The target is an Hpt domain-containing protein from Ferruginibacter sp., and the sequence used here may be a single domain of it. Its binding site is a mostly helical surface that mixes hydrophobic, polar and charged side chains.

Target sequence: MIIMEQRLFDLSLLEQIDDKGFIAEILVIYLQDTHRELEQMKRASDTGDTGTIYKTAHKLKGSTGMLQANKLCAILNQIEKIAKDGSETCQLHKLVLTALNEFAQLKTALELHLQKMLTAAPAI

The binder is a nanobody (VHH) that starts from this sequence: EVQLVESGGGQVETGGSLRLSCQASGSKIKDFDIAWFRQRPGKEREFVATIRSIFGRKTYGSSVKGRFTISRDNAKSTVYLQMNSLKPEDTAVYYCYAVGGGPHSWGQGTQVTVSS

The two are predicted to dock like this:
Amino acid sequence: MIIMEQRLFDLSLLEQIDDKGFIAEILVIYLQDTHRELEQMKRASDTGDTGTIYKTAHKLKGSTGMLQANKLCAILNQIEKIAKDGSETCQLHKLVLTALNEFAQLKTALELHLQKMLTAAPAI
Amino acid sequence: EVQLVESGGGQVETGGSLRLSCQASGSKIKDFDIAWFRQRPGKEREFVATIRSIFGRKTYGSSVKGRFTISRDNAKSTVYLQMNSLKPEDTAVYYCYAVGGGPHSWGQGTQVTVSS
Repeated sequence: MIIMEQRLFDLSLLEQIDDKGFIAEILVIYLQDTHRELEQMKRASDTGDTGTIYKTAHKLKGSTGMLQANKLCAILNQIEKIAKDGSETCQLHKLVLTALNEFAQLKTALELHLQKMLTAAPAI
Repeated sequence: EVQLVESGGGQVETGGSLRLSCQASGSKIKDFDIAWFRQRPGKEREFVATIRSIFGRKTYGSSVKGRFTISRDNAKSTVYLQMNSLKPEDTAVYYCYAVGGGPHSWGQGTQVTVSS
């Protein structure tokens, strides 16, 4: 069996829009929102607020799926399911920390991509 | 911050029409660019339509162009997606997204089912 490295993101969905300025705006907002929402989720996990965790994970799964960031999506999906069921709540805090770590890697990769978008020469 | 609620989904026969709504609260919809996406069962997500805030430019995905129309009613803080000539392949969960909307920029989705 060949083990394939999972890509951090894939922008093929957003590229259907055919508006690079809009795509860049979406990515910048995604990075800001996701950081804030993951920190909020971490605070909710400290207080056992599984309702907030569920709602936040569901929202972030949707926006993260738009980038096909499959590693982070998988973690958010696990968080969402556990928070919905209310079982295994001790696991939620560890998963939220795992999501924060994965997001840090995704953020670095997306920021590099944004830099390339801004420095690309038109119609070279 | 903005909160988005999609509505207007449902079941309709092939050739029928539905109008989806994306209603904003907490902020005015006119301040945001709005995009509709959809995800068909077992398929990758795909782009449906956008409406830009400043100049009202509209863009459509190739599979819906000519059949779907996006519009905005700023007085009602709502963006609409008018879907005509519906086909079974339009069966999907439809999501709206507001760019610049802060932590509540995605809706929860609304199901559209087109029966043959």

Residues are numbered sequentially along each chain, not by an antibody scheme. Each design is made from the best one so far, called the parent, and compared with it. All structures and binding effects here are computed, and only experiments could confirm them.

## Design 1: position 52

What does Arg52Met do in the binder's CDR2 loop?

It gives a large predicted loss. Arg52 forms salt bridges with the target's Asp19 and Glu25 and lies against its Phe22, whereas the mutant cannot be placed reliably on the target. Methionine is long and flexible but neutral, which suggests that the positive charge matters here.

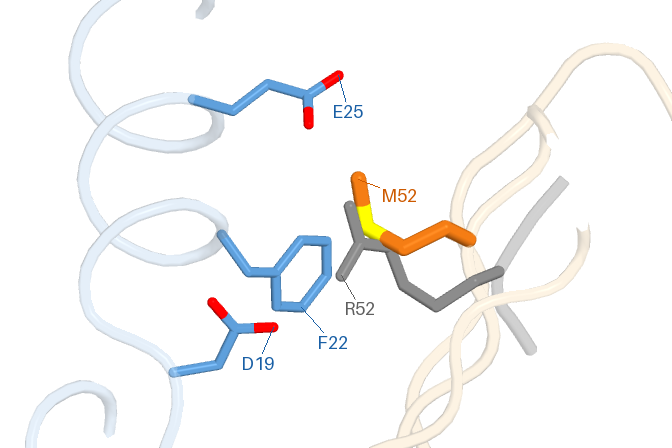
Arg52Met, with the old side chain in gray, the new one in orange and target residues Asp19, Phe22 and Glu25 in blue. Each close-up shows one of several predicted models, with close polar atoms joined by dashes; the description keeps to bonds found in a majority of the models.

## Design 2: positions 103 and 104

How does the binder fare with Pro103Tyr and His104Asp in CDR3?

Predicted binding is greatly improved, and this design becomes the parent. Pro103 rested on the target's Glu37, while Tyr103 lies against its Arg36. Asp104 gives up histidine's hydrogen bond to target Lys59 and sits near the like-charged target Asp33, which hardly explains a gain. However, binder Val99 now reaches target Ile29, and binder Gly102 makes a backbone hydrogen bond to Arg36. The loop may settle better as a whole, though neither mutation can be credited alone.

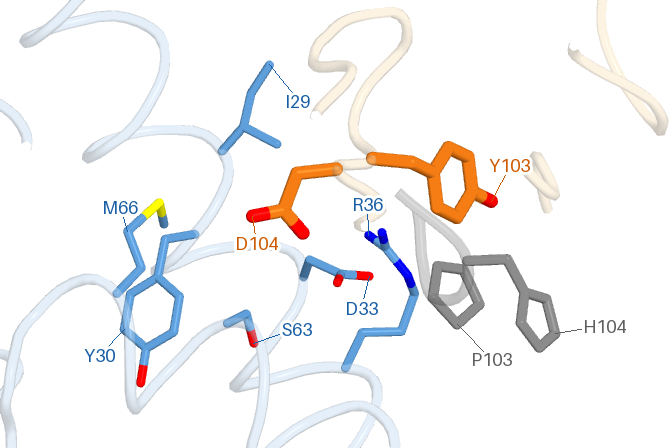
Pro103Tyr and His104Asp near target Ile29, Asp33 and Arg36, with the old binder laid onto the new pose.

## Design 3: positions 33 and 52

What follows from Asp33Glu in CDR1 together with Arg52Leu in CDR2?

The design scores far below the parent. The binder's Asp33 touched target Phe22 close to Glu25, and glutamate keeps that potentially repulsive charge, while leucine cannot form Arg52's salt bridges. No dependable complex emerges, consistent with the earlier removal of this arginine.

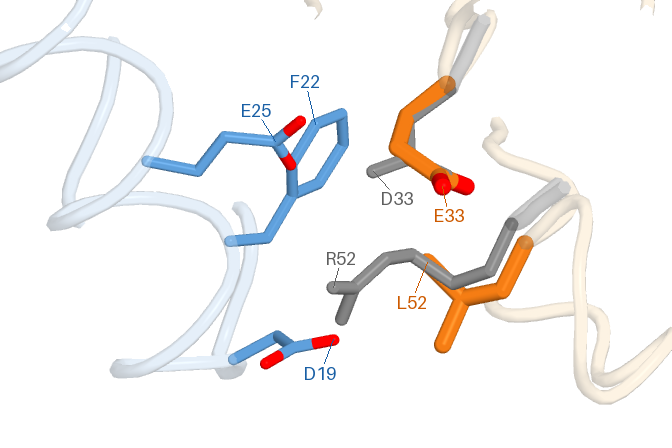
Arg52Leu and Asp33Glu laid onto the parent's pose, beside target Asp19, Phe22 and Glu25.

## Design 4: positions 35 and 100

What is the effect of Ala35Val in CDR1 with Gly100Arg in CDR3?

Predicted binding is reduced. Valine touches target Phe22 just as alanine did. Gly100 grazed target Glu25 and Ile29, and the arginine only brushes Ile29, finding no acidic partner. The added bulk gains no evident contact, but the source of the loss is unclear.

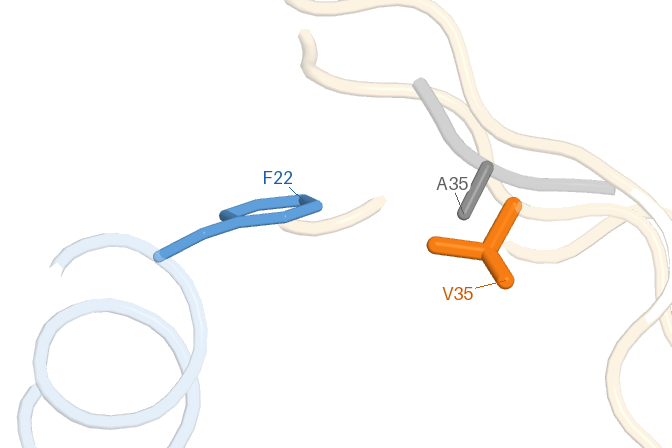
Ala35Val beside target Phe22.

## Design 5: positions 52 and 104

How do Arg52Ile in CDR2 and Asp104Tyr in CDR3 perform together?

They are predicted to impair binding severely. Isoleucine cannot pair with the target's Asp19 and Glu25 as arginine did, and tyrosine replaces a small acid near target Asp33 with a large ring. The binder's placement becomes uncertain. Losing Arg52 could be enough to explain this, so the tyrosine's share is unknown.

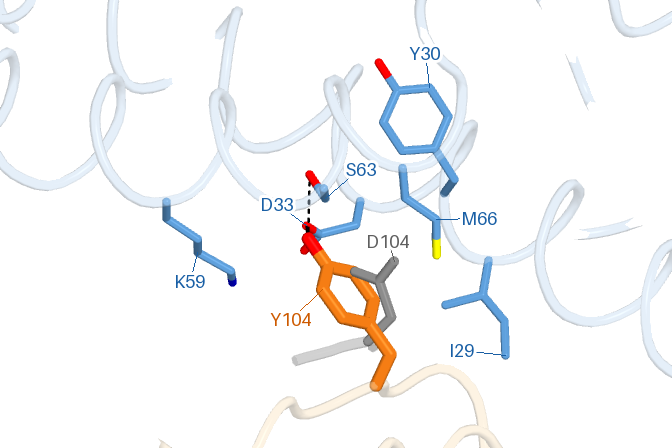
Asp104Tyr among target residues including Tyr30, Asp33, Lys59 and Ser63.

## Design 6: positions 33 and 97

What comes of Asp33Arg in CDR1 plus Tyr97Leu in CDR3?

The result is a large predicted loss. Arg33 turns a like-charge encounter with target Glu25 into a salt bridge and touches Phe22 and Ile29. But Leu97 reaches only target Met66, where tyrosine also covered Ile26. The binder also loses the links from Arg57 to target Asp19, Val99 to Phe22 and Gly102 to Arg36. An attractive new charge pair apparently cannot offset these wider changes.

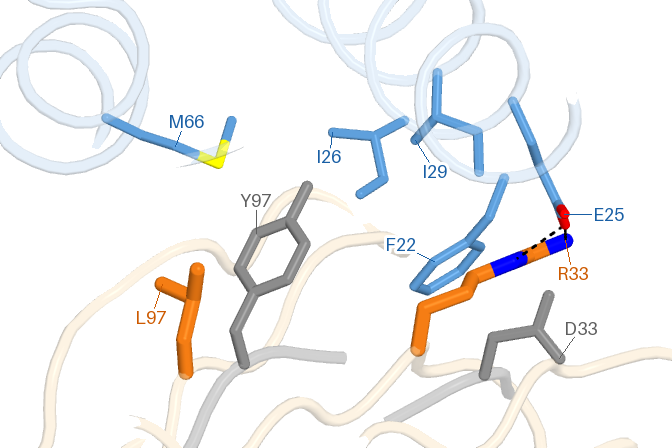
Asp33Arg and Tyr97Leu with target Phe22, Glu25, Ile26, Ile29 and Met66.

## Design 7: positions 99 and 103

What happens when CDR3 takes Val99Ser and Tyr103Lys?

Predicted binding is sharply reduced. Val99 nestled among the target's Phe22, Glu25, Ile26 and Ile29, a largely hydrophobic patch that the small, polar serine only skims. Lys103 loses tyrosine's contact with target Arg36, and the backbone bond from binder Gly102 goes too. Poorer burial and an unwelcome positive charge near Arg36 could each contribute.

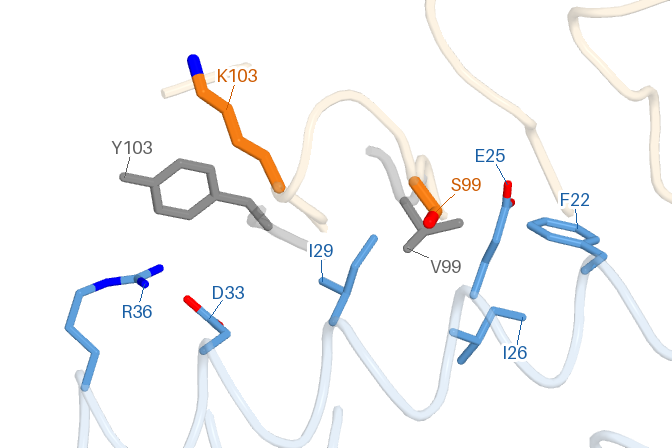
Val99Ser and Tyr103Lys with target residues including Phe22, Ile26, Ile29 and Arg36.

## Design 8: position 102

Does Gly102Ser in CDR3 make a difference?

It scores below the parent. Serine retains the backbone hydrogen bond to target Arg36, so the contacts do not explain the drop. One possibility is that the loop prefers a backbone shape that glycine adopts more easily.

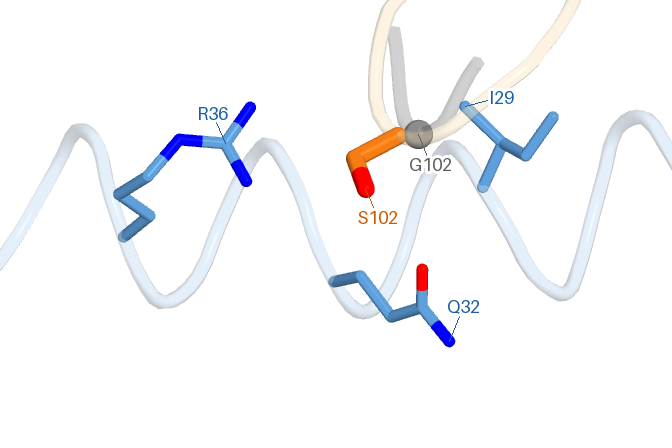
Gly102Ser near target Ile29, Gln32 and Arg36.

## Design 9: position 100

What does the CDR3 mutation Gly100Tyr bring?

It brings a predicted loss. Glycine lightly touched target Glu25 and Ile29, and the ring finds no lasting contact at all. Binder Thr59 gains a hydrogen bond to the backbone of target Ile17, but Val99 parts from target Ile26 and Gly102 loses its bond to Arg36. The bulk seems to disturb its neighbours in the loop.

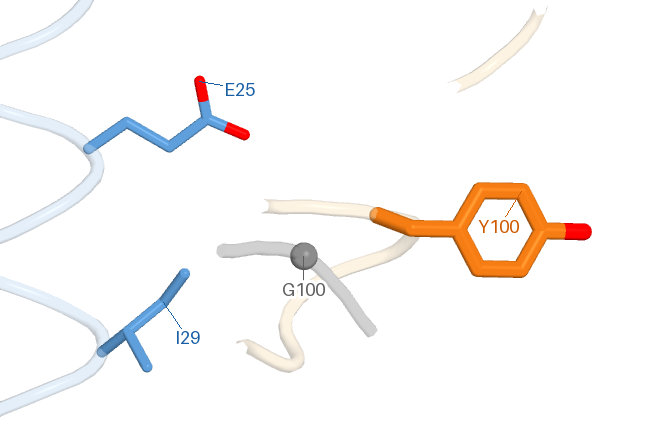
Gly100Tyr near target Glu25 and Ile29.

## Design 10: position 102

How does Gly102Thr in CDR3 compare with the parent?

It is predicted to impair binding. As with serine, the backbone still bonds to target Arg36. The similar outcome suggests that glycine's flexibility or small size is useful here in a way the contacts do not reveal.

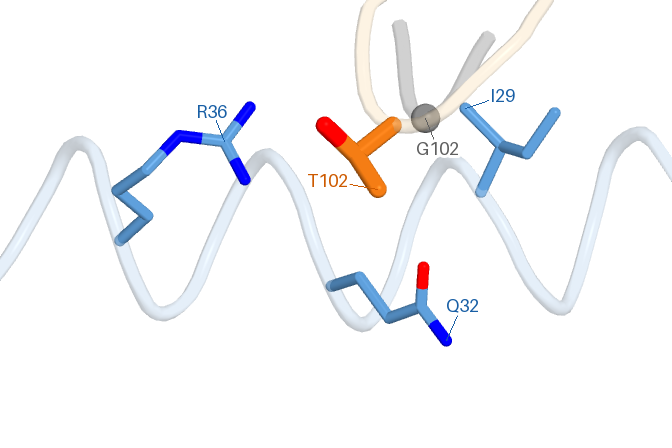
Gly102Thr beside target Ile29, Gln32 and Arg36.

## Design 11: positions 33 and 104

What if Asp33Ile in CDR1 is paired with Asp104Tyr in CDR3?

Predicted binding is greatly reduced. Each mutation removes an acid that sat near a target acid, Glu25 for the first and the target's own Asp33 for the second, yet no convincing bound arrangement results. Tyr104 appears in another large loss and may fit poorly, although it is not tested alone.

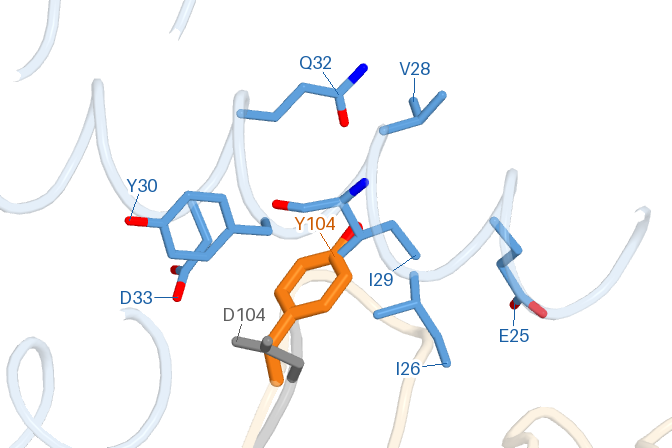
Asp104Tyr laid onto the parent's pose, near target residues including Ile29, Tyr30 and Asp33.

## Design 12: positions 33, 50 and 102

Where do Asp33Tyr, Thr50Asn and Gly102Ala, one in each CDR, leave the design?

It scores well below the parent, a large drop. Tyr33 hydrogen bonds to target Glu25 and touches Phe22 and Ile29, and Asn50 keeps threonine's contact with Phe22. Ala102, however, loses the backbone bond to target Arg36, while binder Arg45, Tyr97 and Val99 slip off target Leu13, Ile26 and Phe22, respectively. The local gains seem to come with a looser overall fit.

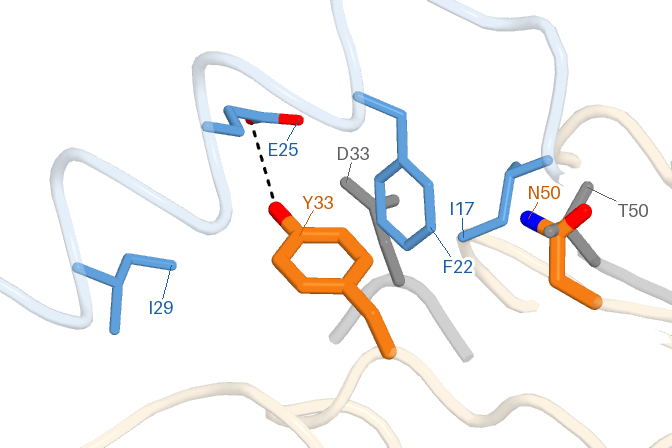
Asp33Tyr and Thr50Asn with target Ile17, Phe22, Glu25 and Ile29.

## Design 13: position 99

What does lengthening a CDR3 side chain through Val99Leu do?

Predicted binding is reduced. Leucine keeps valine's contacts with target Phe22 and Ile26 but not those with Glu25 and Ile29, and binder Tyr97 loses Ile26. Both side chains are hydrophobic, so valine's compact shape probably makes the difference.

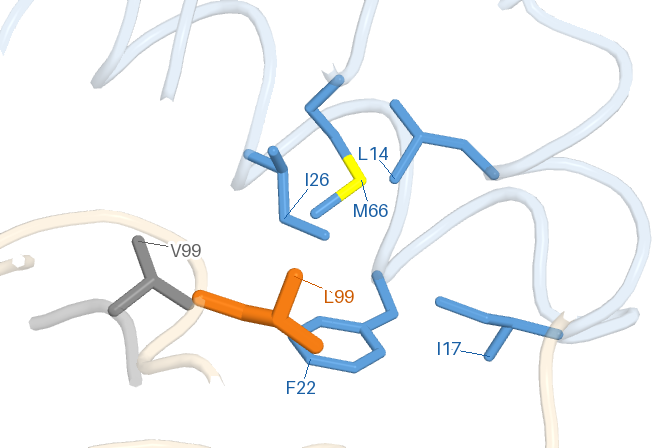
Val99Leu near target Phe22, Ile26 and Met66, with the old binder laid onto the new pose.

## Design 14: positions 50, 59 and 97

How do Thr50Ala and Thr59Gln in CDR2 combine with Tyr97Leu in CDR3?

Together they give a large predicted loss. Ala50 still touches target Phe22, and Gln59 meets target Asp19 where threonine only grazed Ile17. Leu97 again keeps target Met66 but loses Ile26, and the links from binder Arg45 to target Leu13 and Gly102 to Arg36 disappear. The resemblance to design 6 points to a role for the Tyr97 ring without isolating it.

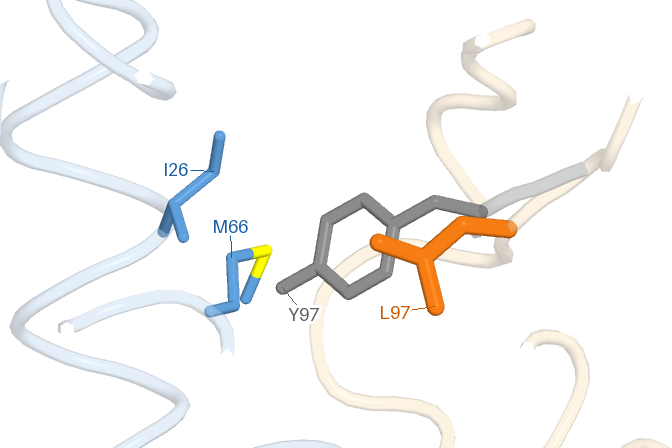
Tyr97Leu beside target Ile26 and Met66.

## Design 15: positions 53, 58 and 103

What results from Ser53Arg and Lys58Thr in CDR2 with Tyr103Ser in CDR3?

The design scores above the parent, and all three mutations are carried forward. Ser53 had no stable contact, but arginine forms a salt bridge with target Glu25. Position 58 stays off the interface. Ser103 gives up tyrosine's packing against target Arg36 and only brushes the surface. The salt bridge is a plausible source of the gain, though the effects cannot be separated.

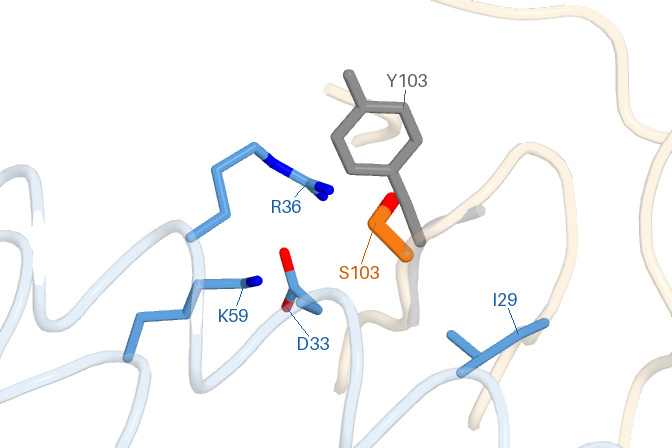
Tyr103Ser with target Ile29, Asp33, Arg36 and Lys59.

## Design 16: position 34

Does Ile34Met in CDR1 change anything?

It is predicted to improve binding, and the design becomes the parent. Neither side chain makes lasting contact with the target. In CDR3, however, Ser103 gains hydrogen bonds to target Asp33 and Lys59, and Asp104 gains one to target Ser63. The effect is presumably indirect, perhaps through internal packing that repositions the loop.

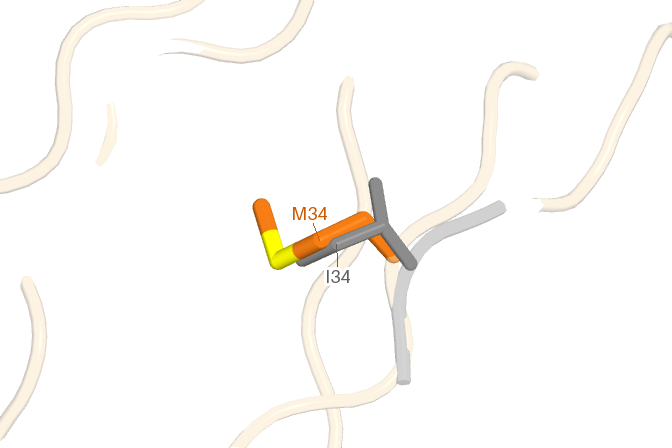
Ile34Met, with no target residue close enough to be drawn.

## Design 17: positions 59 and 99

What do Thr59Tyr in CDR2 and Val99Tyr in CDR3 do as a pair?

They cause a large predicted loss. Binder Thr59 hardly reached target Ile17, whereas Val99 fitted against target Phe22, Ile26 and Ile29. With the rings in place, the binder has no reliable position. Crowding at position 99 is a reasonable guess, given that even leucine scores below valine.

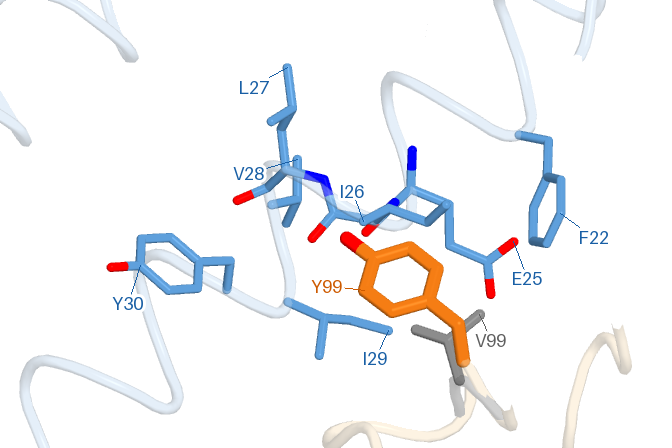
Val99Tyr laid onto the parent's pose, among target residues including Phe22, Ile26 and Ile29.

## Design 18: position 103

What happens when Ser103Pro restores the starting residue at this CDR3 position?

Predicted binding is sharply reduced. Proline has no hydroxyl to reproduce serine's hydrogen bonds with target Asp33 and Lys59, and it restricts the backbone. Either could explain why the complex can no longer be modelled with confidence.

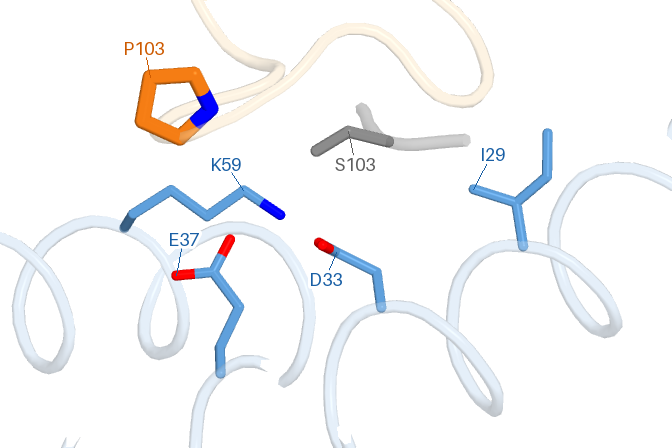
Ser103Pro laid onto the parent's pose, near target Ile29, Asp33, Glu37 and Lys59.

## Design 19: positions 31, 102 and 104

How does the binder respond to Asp31Tyr in CDR1 with Gly102Ser and Asp104Leu in CDR3?

It scores far below the parent. Position 31 has no stable contact either way, and Ser102 keeps the backbone bond to target Arg36. In this parent, Asp104 forms a salt bridge with target Lys59 and a hydrogen bond with Ser63, which leucine trades for contact with target Ile26 and Tyr30. Binder Ser103 also loses its hydrogen bonds, and Val99 leaves target Ile29. Breaking the polar network probably adds to the cost seen for Gly102Ser alone.

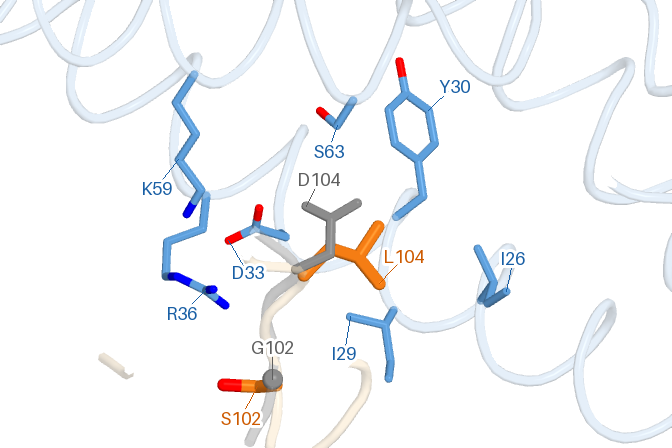
Asp104Leu and Gly102Ser with target residues including Ile26, Tyr30, Arg36, Lys59 and Ser63.

## What does this target want from a binder?

Design 16 is the best overall, scoring far above the start with a confidently modelled interface. Relative to the start, it carries Ile34Met, Ser53Arg, Lys58Thr, Pro103Ser and His104Asp.

Its sequence is: EVQLVESGGGQVETGGSLRLSCQASGSKIKDFDMAWFRQRPGKEREFVATIRRIFGRTTYGSSVKGRFTISRDNAKSTVYLQMNSLKPEDTAVYYCYAVGGGSDSWGQGTQVTVSS

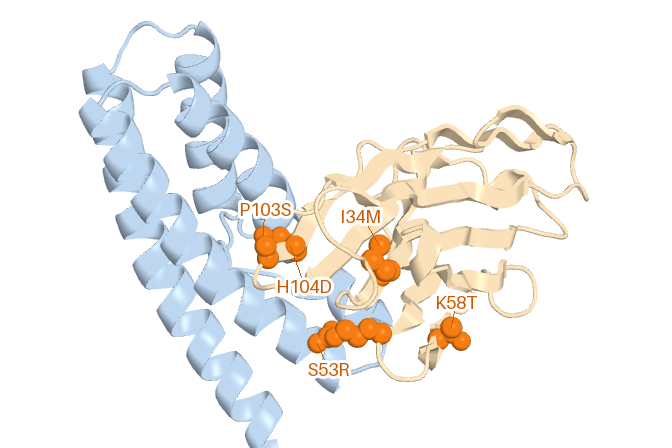
The whole final complex, with the target in pale blue, the binder in pale orange and the side chains that differ from the start as orange spheres.

The predictions favor positive charge in CDR2, facing the target's Asp19 and Glu25. Binder Arg52 has the strongest support, since every design lacking it suffers a large predicted loss, and Arg53 and Arg57 add salt bridges to the same acids.

Over the target's hydrophobic Phe22, Ile26, Ile29 and Met66, they favor a compact valine at binder position 99 and probably an aromatic ring at 97. The binder's framework residues Phe37, Arg45, Phe47 and Trp106 extend the interface across target Leu13, Gln16, Ile17, Gly62 and Met66, although no design tests them.

Further along CDR3, the preferred arrangement is glycine at 100 and 102, a small hydrogen-bonding residue at 103 and aspartate at 104, facing the target's polar Asp33, Arg36, Lys59 and Ser63. Methionine at binder position 34 appears to support this indirectly.

The predictions argue against removing the binder's charge at 52, resizing Val99, adding side chains to those glycines or returning proline to 103. Bulky residues at 104 and replacements of binder Asp33 also fare poorly, though only tested in combination. Across these designs, a promising new contact often fails to compensate for disturbing those already in place.